Mutants of a nanobody on the helical face of an addiction module antidote protein

The site poses a mixed chemical problem. It is a mostly helical surface where acidic side chains stand beside tyrosines and a shallow patch of alanine and leucine. A binder has to answer the negative charge, cover the aromatic rings and fit closely against the small side chains, all at once. The target is an addiction module antidote protein, the antitoxin half of a toxin-antitoxin pair, and the binder is a nanobody, a single antibody domain that makes contact mainly through three loops, CDR1, CDR2 and CDR3.

Target sequence: MKKSVSYKDYLSKSLKDPSAAAEYLNAALEEGNEAFTLALKDVVKALGGSVSHIASQANLNRESLYKTLSVKGNPHLRGLNAIIKSLGLQLHITPRP
Starting nanobody sequence: QVQLVESGGGLVQAGGSLRLSCAASGSISRIFAMGWYRQAPGKERELVAAIRIRSGTPYYADSVKGRFTISRDNAKNTVYLQMNSLKPEDTAVYYCAANVVAQSGLYWGQGTQVTVSS

Backbone model:
Amino acid sequence: MKKSVSYKDYLSKSLKDPSAAAEYLNAALEEGNEAFTLALKDVVKALGGSVSHIASQANLNRESLYKTLSVKGNPHLRGLNAIIKSLGLQLHITPRP
Amino acid sequence: QVQLVESGGGLVQAGGSLRLSCAASGSISRIFAMGWYRQAPGKERELVAAIRIRSGTPYYADSVKGRFTISRDNAKNTVYLQMNSLKPEDTAVYYCAANVVAQSGLYWGQGTQVTVSS
């Protein structure tokens, strides 16, 4: 059977590592803004117990944070930057090849 | 969707080697990581090794470190698991799996049997 299966997940463990999280988010951004927002939600969920701290940094409660990072969410740049910094990450702009 | 096809399983004596292959096809640009899980009879499926496709950064379970090597050939969209110094406890069905960006769950291959005789 070749369908997705829920389970104790390499992704969930990997995304606690900032290096893997950055790689995942950058790959998602190459797909587009919606993929990036959803990937950011994956990274936030992987941190588990730090979610309330991340929400506070973005001036949101826990449930509003998850809604902001949903398919229909559209975080403002200020909020996005706050979330990225709370994850131990940093945004950089590089020239396109 | 992503399709994964494993090959390279078989029967081998303890101390021997096998090389597993997993070829990915379909929507492969979205794959973040590929890897190998194994399931012995009556046990839960466990992660053995994984590799991040873009960076090539590997991960190994403690039980296989130093004996197994995961690698990739991005031109062929294929990941390999070189299994050396095999032990009877390595006997299991080995499943290729892929993580896709911004998608929960894993894509799975059909599995390939590895049997290590003592």
């Amino acid at each position: 059977m070749k369908k997705s299966v829920s389970y104790k997940d390499y992704l969930s463990k990997s995304l606690k590592d900032p290096s893997a999280a950055a790689e995942y988010l950058n790959a998602a951004l190459e797909e587009g803004n919606e993929a990036f927002t959803l990937a950011l939600k994956d990274v936030v969920k992987a941190l588990g117990g730090s979610v309330s701290h991340i929400a506070s940094q973005a001036n949101l409660n826990r449930e509003s944070l998850y809604k902001t990072l949903s398919v229909k969410g559209n975080p403002h740049l200020r909020g996005l930057n706050a979330i990225i910094k709370s994850l131990g990450l940093q945004l950089h702009i590089t020239p396109r090849p | 969707q992503v399709q994964l096809v494993e090959s390279g399983g078989g029967l081998v004596q303890a101390g021997g080697s096998l090389r597993l292959s997993c070829a990915a096809s379909g929507s492969i640009s979205r794959i973040f990581a590929m890897g190998w899980y194994r399931q012995a009879p009556g046990k839960e499926r466990e992660l053995v090794a994984a590799i991040r496709i873009r960076s090539g950064t590997p991960y190994y379970a403690d039980s296989v470190k130093g004996r197994f090597t995961i690698s990739r050939d991005n031109a062929k969209n294929t990941v390999y698991l070189q299994m050396n110094s095999l032990k009877p406890e390595d006997t299991a069905v080995y499943y290729c799996a892929a993580n896709v960006v911004a998608q929960s769950g894993l894509y799975w291959g059909q599995g390939t049997q590895v049997t290590v005789s003592s």

Residues are numbered sequentially along each chain, not by an antibody scheme. Structures and binding changes alike come from a structure prediction model's own judgement of the interface; nothing was measured in the lab.

In the starting model, binder Arg52 and Arg54 in CDR2 form salt bridges with target Glu23 and Glu30. Binder Phe32 in CDR1 lies against target Leu11, Glu23 and Tyr24. In CDR3, binder Val101 and Ala102 cover the patch around target Tyr24, Ala27, Ala28, Ala35, Leu38 and Ala39, while Leu106 meets target Tyr7. Each mutant below is compared with the reference, the best design up to that point, and its edits are kept only if it replaces the reference.

(1) The first mutant combines two CDR3 edits, Gly105 to Ser and Tyr107 to Ile. Gly105 only grazes target Ser4, and Tyr107 has no lasting contact with the target. Predicted binding is stronger, and both edits enter the reference. Neither new side chain holds a steady contact either. Nearby, binder Arg54 now reaches target Glu23, while Ser55 loses a hydrogen bond to that residue. These contacts do not explain the gain, and the two edits cannot be separated.

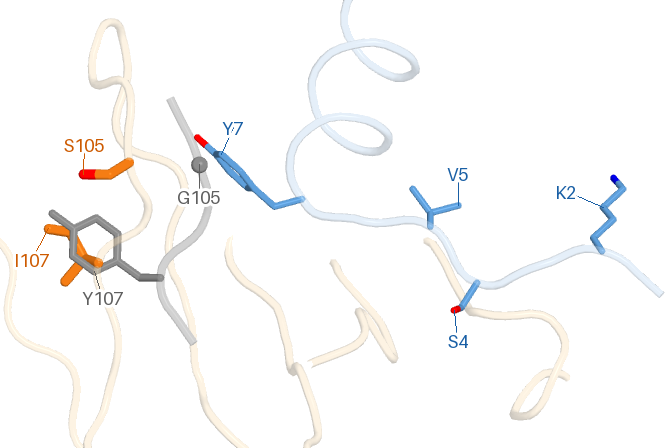
Close-up of Gly105 to Ser and Tyr107 to Ile, with the old side chains in gray, the new ones in orange, and target residues Lys2, Ser4, Val5 and Tyr7 in blue. Each close-up shows one of several predicted models, with close polar atoms joined by dashes; the text follows the consensus of the predictions, so the two can differ.

(2) This mutant carries a single edit, Leu106 to Phe, in CDR3. Leu106 rests against target Tyr7. The mutant is predicted to bind more weakly, so Leu106 stays. Phe106 still covers target Tyr7, and the backbone of binder Gln103 gains a hydrogen bond to the same tyrosine, but Arg54 loses its contact with target Glu23. The larger ring may fit poorly beside the residues that surround it in this reference.

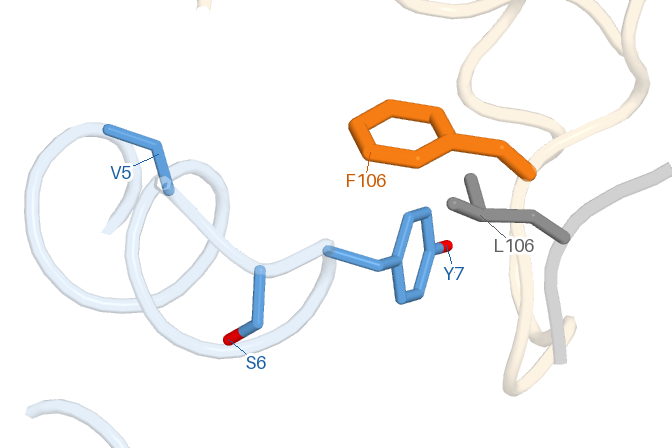
Close-up of Leu106 to Phe near target residues Val5, Ser6 and Tyr7.

(3) In CDR1, Arg30 to Ala is tested alone. Arg30 lies along target Glu31 and pairs with it in a salt bridge. The shorter side chain is predicted to stabilize the complex, and Ala30 joins the reference. Ala30 still touches target Glu31, though the salt bridge is gone, and binder Phe32 now also reaches target Ala20. Losing a charge pair would usually be expected to cost binding, so the contacts leave this gain unexplained.

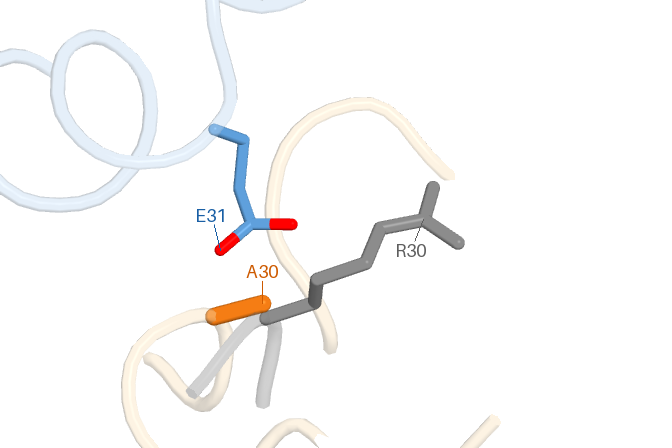
Close-up of Arg30 to Ala beside target residue Glu31.

(4) Two edits come together here: Ala33 to Ser in CDR1 and Asn99 to Val in CDR3. Ala33 sits against target Tyr10, and Asn99 lies loosely near target Tyr7, Tyr10 and Leu11. Predicted binding is weaker, and neither edit is kept. Val99 gains a firm contact with target Tyr7, but Ser33 keeps only a loose one with Tyr10, and binder Tyr37 comes away from target Tyr7. Any benefit from the greasier Val99 is apparently outweighed, though the pair does not show by which change.

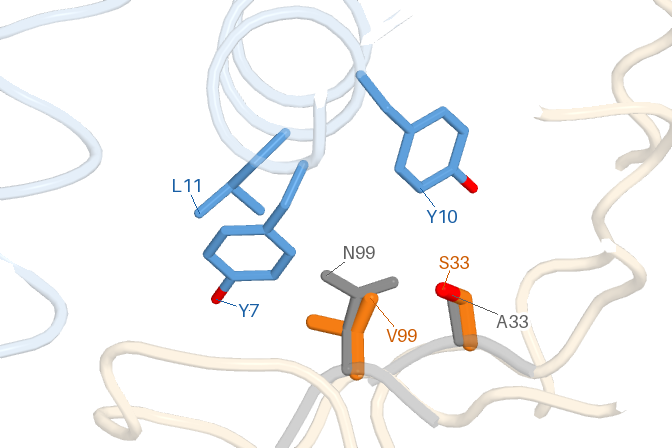
Close-up of Asn99 to Val and Ala33 to Ser near target residues Tyr7, Tyr10 and Leu11.

(5) Asn99 to Val returns, now paired with Leu106 to Phe. In the reference, Asn99 makes only loose contacts with target Tyr7, Tyr10 and Leu11, and Leu106 covers target Tyr7. This mutant is predicted to bind more tightly, and both edits are carried forward. Val99 and Phe106 each now lie against both target Tyr7 and Tyr10, and binder Arg52 gains a hydrogen bond to target Ser19. Two nonpolar side chains probably suit the tyrosine pair better together; Phe106 without Val99 was predicted to be weaker.

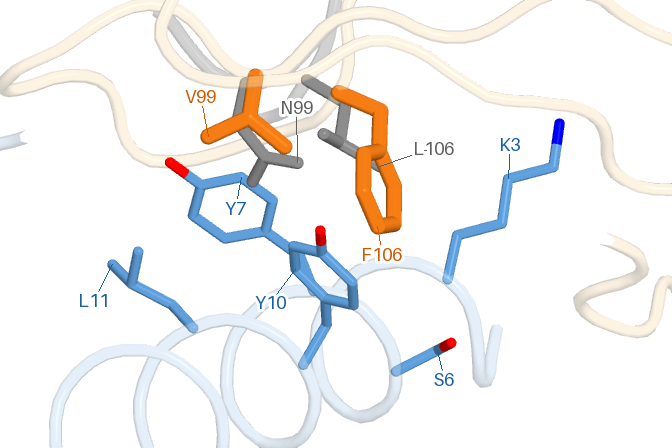
Close-up of Leu106 to Phe and Asn99 to Val near target residues Lys3, Ser6, Tyr7, Tyr10 and Leu11.

(6) The edits are Phe32 to Leu in CDR1 and Ala102 to Arg in CDR3. Phe32 covers target Ala20, Glu23 and Tyr24. Ala102 fits against target Ala35 and Leu38, and its backbone hydrogen bonds to Tyr24. Predicted binding is much weaker, and the reference stands. The model no longer places the binder with confidence, so no new contacts can be read. A long, charged arginine is likely a poor match for the small nonpolar patch, but the loss of the aromatic ring at position 32 could contribute too.

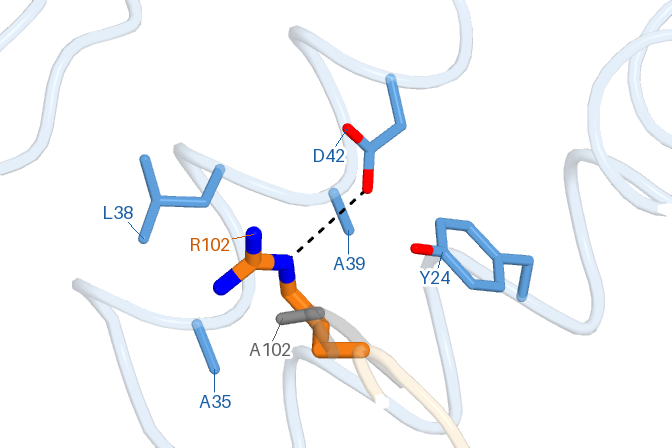
Close-up of Ala102 to Arg near target residues Tyr24, Ala35, Leu38, Ala39 and Asp42.

(7) Here Val101 to Glu is joined by Ser105 to Phe, both in CDR3. Val101 nestles against target Tyr24, Ala27 and Ala28, whereas Ser105 only brushes target Tyr7. The pair is predicted to destabilize the complex severely, and it is dropped. Again the binding arrangement is too uncertain to interpret. Glu101 would bring negative charge to a nonpolar patch bordered by acidic residues, a likely source of trouble, though Phe105 is not cleared.

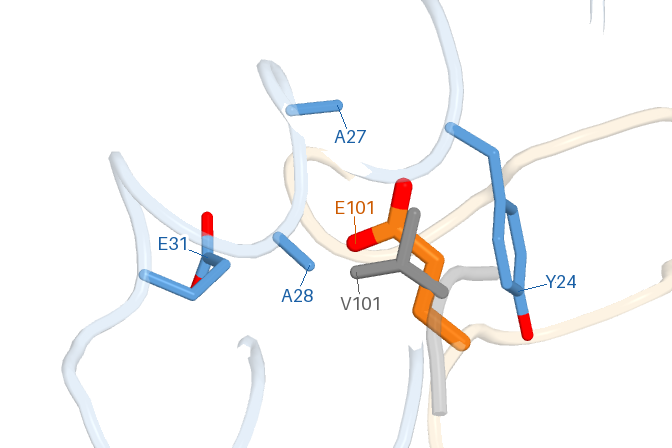
Close-up of Val101 to Glu near target residues Tyr24, Ala27, Ala28 and Glu31.

(8) Phe106 to Tyr stands alone, adding a hydroxyl to the ring that covers target Tyr7 and Tyr10. Predicted binding is essentially unchanged, so Phe106 remains in the reference. Tyr106 hydrogen bonds to the backbone of target Tyr7 and Leu11 and touches Lys8, but binder Val99 loses its contact with Tyr7, as does the backbone hydrogen bond from Gln103. The new polar contacts and the lost ones may roughly cancel.

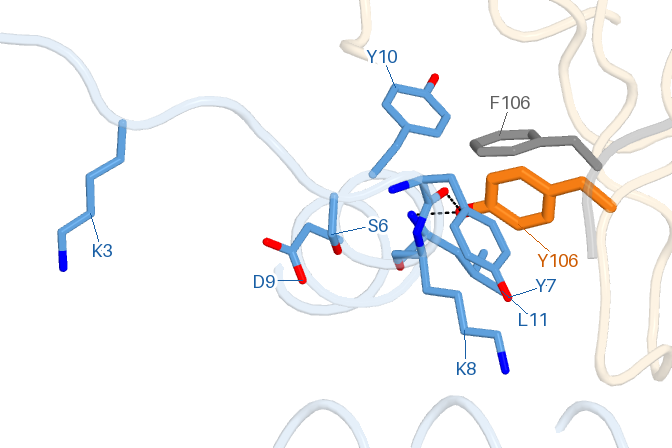
Close-up of Phe106 to Tyr near target residues Lys3, Ser6, Tyr7, Lys8, Asp9, Tyr10 and Leu11.

(9) Two CDR3 edits are combined, Ser104 to Arg and Phe106 to Leu. Ser104 lies loosely near target Tyr7, and Phe106 covers target Tyr7 and Tyr10. The mutant is predicted to bind more weakly and is set aside. Arg104 gains nothing firm, while Leu106 keeps Tyr7 but gives up Tyr10. The smaller, non-aromatic side chain probably covers the tyrosines less fully, although the effect of Arg104 is not isolated.

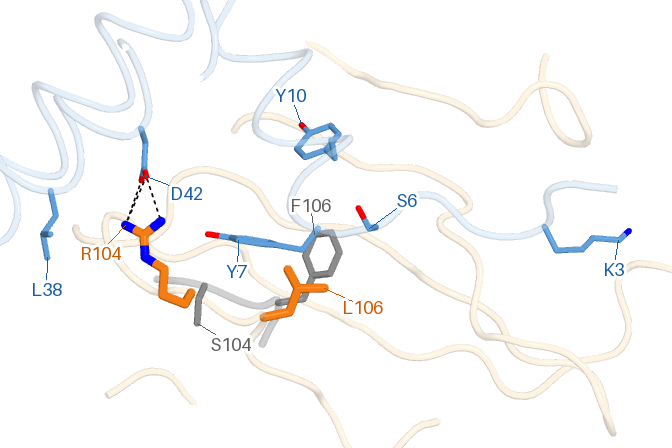
Close-up of Phe106 to Leu and Ser104 to Arg near target residues Lys3, Ser6, Tyr7, Tyr10, Leu38 and Asp42.

(10) One edit falls in CDR2, Arg54 to Trp, and one in CDR3, Val101 to Phe. Arg54 touches target Ala27 and forms a salt bridge with Glu30; Val101 covers target Tyr24, Ala27 and Ala28. Predicted binding drops sharply, and neither edit is retained. Phe101 spreads further, onto target Glu31 and Ala35, but Trp54 meets only Glu23. Tryptophan has no positive charge with which to replace the salt bridge, which may be part of the loss.

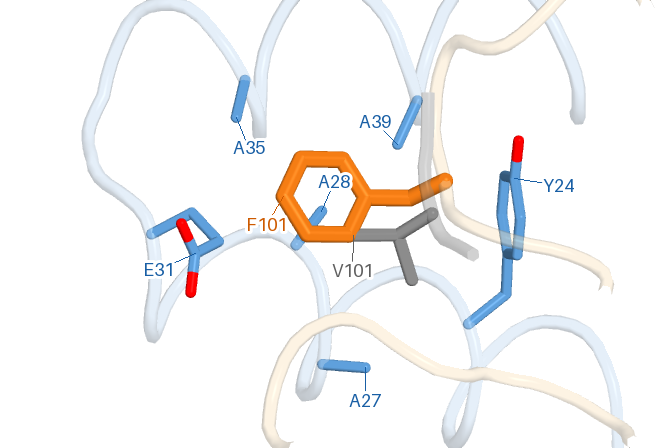
Close-up of Val101 to Phe near target residues Tyr24, Ala27, Ala28, Glu31, Ala35 and Ala39.

(11) Ser55 to His in CDR2 is paired with Ala102 to Leu in CDR3. Ser55 hydrogen bonds to target Glu23. Ala102 touches target Ala35 and Leu38 and makes its backbone hydrogen bond to Tyr24. The combination is predicted to be far more weakly bound, and the reference is unchanged. Leu102 adds contact with target Ala39 but loses the hydrogen bond to Tyr24, and His55 touches Glu23 without hydrogen bonding. The bulkier leucine may hold the loop away from its former fit.

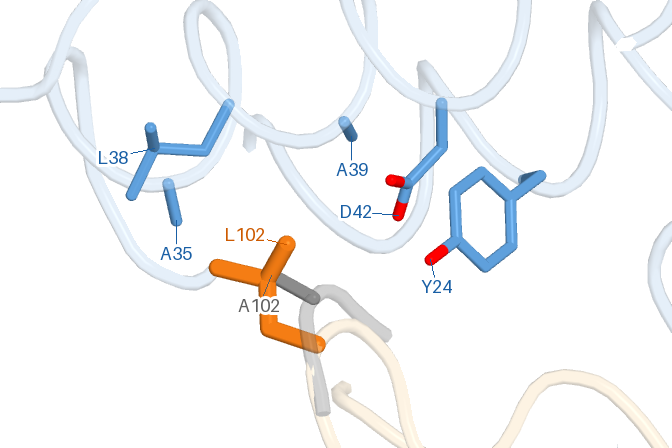
Close-up of Ala102 to Leu near target residues Tyr24, Ala35, Leu38, Ala39 and Asp42.

(12) In CDR3, Val99 to Ile is made alongside Ser105 to Trp. Val99 sits on target Tyr7 and Tyr10, and Ser105 is only marginally in touch with Tyr7. Predicted binding is weaker, so both original residues stay. Ile99 keeps the same two tyrosines, and Trp105 finds no firm contact despite its size. Meanwhile binder Phe106 loses target Tyr10 and Arg52 loses its hydrogen bond to Ser19. Added bulk may disturb the neighboring contacts, but either edit could be responsible.

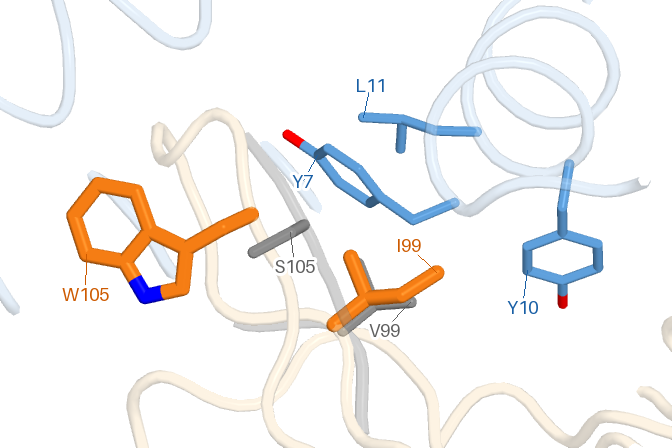
Close-up of Val99 to Ile and Ser105 to Trp near target residues Tyr7, Tyr10 and Leu11.

(13) Phe32 to Leu appears again, this time with Ala102 to Phe. The original Phe32 lies over target Ala20, Glu23 and Tyr24, and Ala102 occupies the patch at target Ala35 and Leu38 while its backbone hydrogen bonds to Tyr24. The complex is predicted to be greatly destabilized, and the reference holds. No trustworthy arrangement emerges from which to read contacts. Phe102 is nonpolar but much larger than alanine, so size may be at fault here, with Leu32 as a possible contributor.

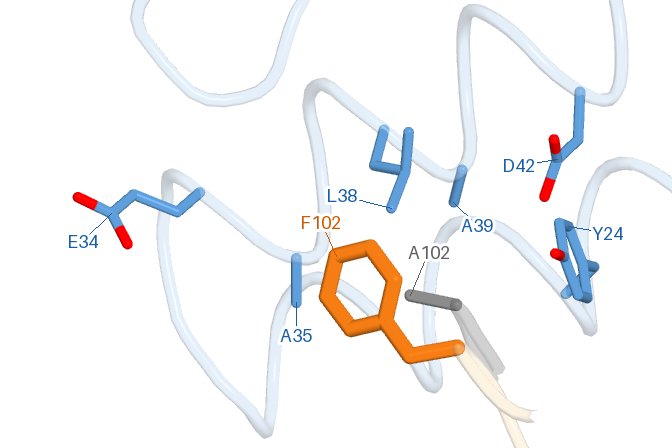
Close-up of Ala102 to Phe near target residues Tyr24, Glu34, Ala35, Leu38, Ala39 and Asp42.

(14) Both edits bring in valine, at Ser105 and at Phe106. Ser105 skims target Tyr7, and Phe106 covers target Tyr7 and Tyr10. This mutant is predicted to bind more weakly and is not adopted. Val105 has no steady contact, Val106 reaches only Tyr7, and binder Val99 also loses Tyr10. A small side chain at position 106 likely leaves the tyrosine pair less well covered, although Val105 might also matter.

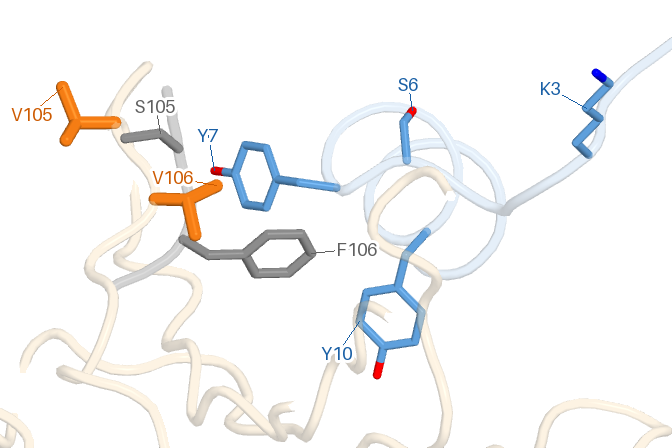
Close-up of Phe106 to Val and Ser105 to Val near target residues Lys3, Ser6, Tyr7 and Tyr10.

(15) Phe32 to Tyr in CDR1 is combined with Val101 to Gly in CDR3. Phe32 contacts target Ala20, Glu23 and Tyr24; Val101 contacts target Tyr24, Ala27 and Ala28. Predicted binding is weaker, and the edits are left out. Tyr32 keeps its partners and adds target Leu11 and a hydrogen bond to Ser14. Gly101 retains only a backbone hydrogen bond to Tyr24, and the binder shifts on the surface. Without a side chain, glycine cannot fill valine's place, which may outweigh what Tyr32 gains.

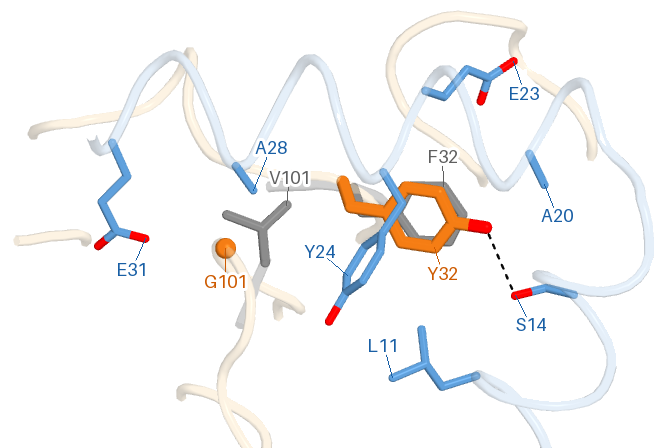
Close-up of Phe32 to Tyr and Val101 to Gly near target residues Leu11, Ser14, Ala20, Glu23, Tyr24, Ala28 and Glu31.

(16) Ala33 to Ser is now tested by itself. In the current reference, Ala33 makes only slight contact with target Tyr10. The edit is predicted to leave binding about where it was, and Ala33 is retained. Ser33 forms a hydrogen bond to target Tyr10, and binder Glu44 moves against target Ser4. The added polar contact evidently brings no clear predicted benefit.

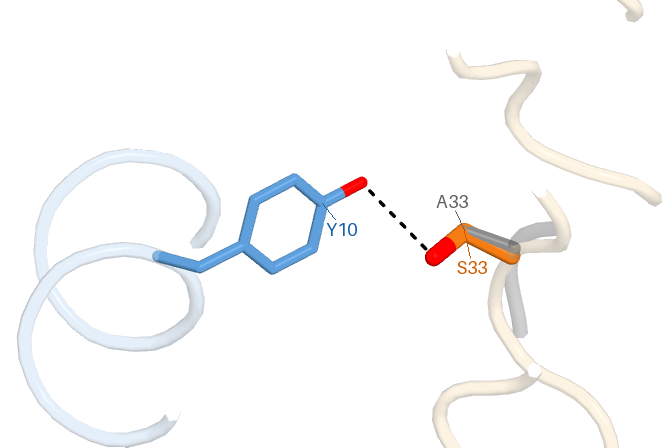
Close-up of Ala33 to Ser beside target residue Tyr10.

(17) This mutant pairs Ala33 to Leu in CDR1 with Phe106 to Leu in CDR3. Ala33 is barely in contact with target Tyr10, while Phe106 covers both Tyr7 and Tyr10. Predicted binding is much weaker, and the reference is kept. Leu33 does press on target Tyr10, but Leu106 retains only Tyr7, Val99 loses Tyr10, and binder Arg52 loses contacts with target Ser19 and Glu23. Extra bulk at position 33 may upset its surroundings, though losing the aromatic ring at 106 is an equally open explanation.

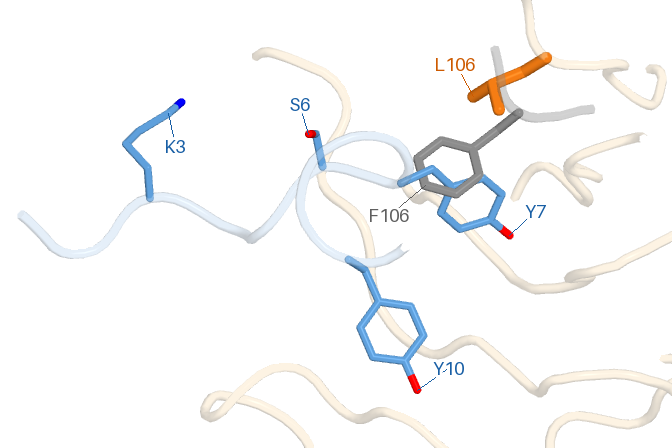
Close-up of Phe106 to Leu near target residues Lys3, Ser6, Tyr7 and Tyr10.

(18) Ser29 to Ile in CDR1 accompanies Ser105 to Thr in CDR3. Ser29 hydrogen bonds to target Glu31, and Ser105 has a loose contact with target Tyr7. The mutant is predicted to bind more weakly, and neither edit is taken up. Ile29 turns to target Glu30 and cannot replace the hydrogen bond, while Thr105 remains only loosely in contact. Swapping a polar side chain for a greasy one beside acidic residues is a plausible cause, with the share of Thr105 unknown.

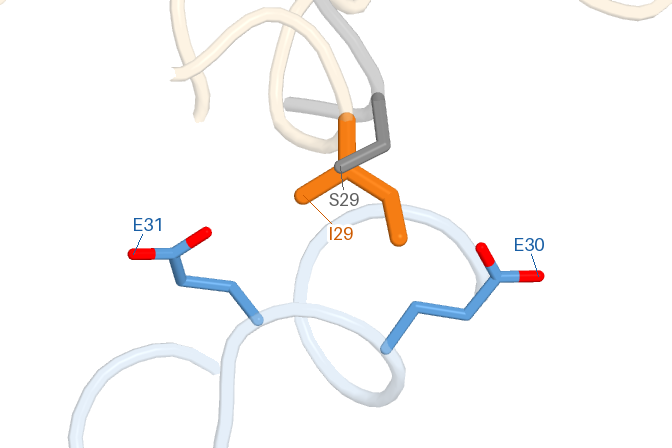
Close-up of Ser29 to Ile near target residues Glu30 and Glu31.

The overall best design is therefore mutant 5, which carries Arg30 to Ala, Asn99 to Val, Gly105 to Ser, Leu106 to Phe and Tyr107 to Ile. Its predicted binding is far stronger than that of the starting nanobody, but the model has only moderate confidence in the interface.

Final nanobody sequence: QVQLVESGGGLVQAGGSLRLSCAASGSISAIFAMGWYRQAPGKERELVAAIRIRSGTPYYADSVKGRFTISRDNAKNTVYLQMNSLKPEDTAVYYCAAVVVAQSSFIWGQGTQVTVSS

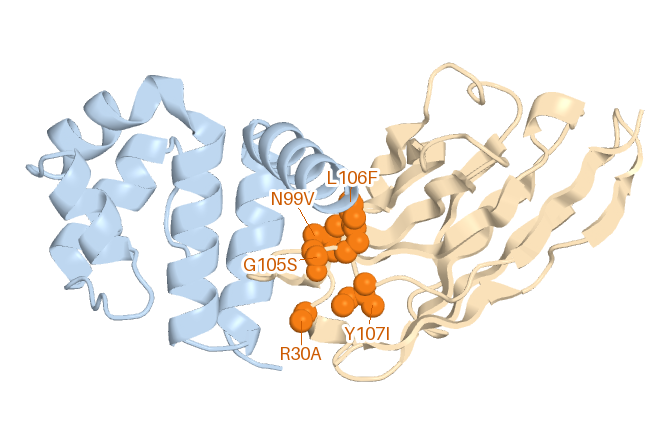
The whole final complex, with the target in pale blue, the binder in pale orange, and the side chains that differ from the start as orange spheres.

For this target, the predictions favor a binder that divides its work among three areas. Facing the acids, CDR2 supplies positive charge and polarity: binder Arg52 pairs with target Asp17 and Glu23, Arg54 with Glu30, and Ser55 hydrogen bonds to Glu23. The mutants replacing Arg54 or Ser55 are predicted to be much weaker, though each also carries a CDR3 edit. Charge is not needed everywhere, since Ala30 is favored over arginine beside target Glu31.

Over target Tyr7 and Tyr10, the predictions favor Val99 together with an aromatic residue at 106. Phenylalanine and tyrosine perform alike there once Val99 is present, whereas leucine and valine appear only in weaker mutants, always with another edit. Position 33 tolerates alanine or serine; leucine is doubtful.

At the small nonpolar patch, binder Val101 and Ala102 are best left as they are. Glutamate, phenylalanine and glycine at 101, and arginine, leucine and phenylalanine at 102, all occur in weaker mutants, which argues for a modest nonpolar side chain at 101 and a very small one at 102. None of these was tested alone, so the advice is provisional. The same caution applies to keeping an aromatic residue at 32 and serine at 105, where larger replacements never accompany a gain. New contacts alone are a poor guide: several mutants gain them and are still predicted to bind more weakly.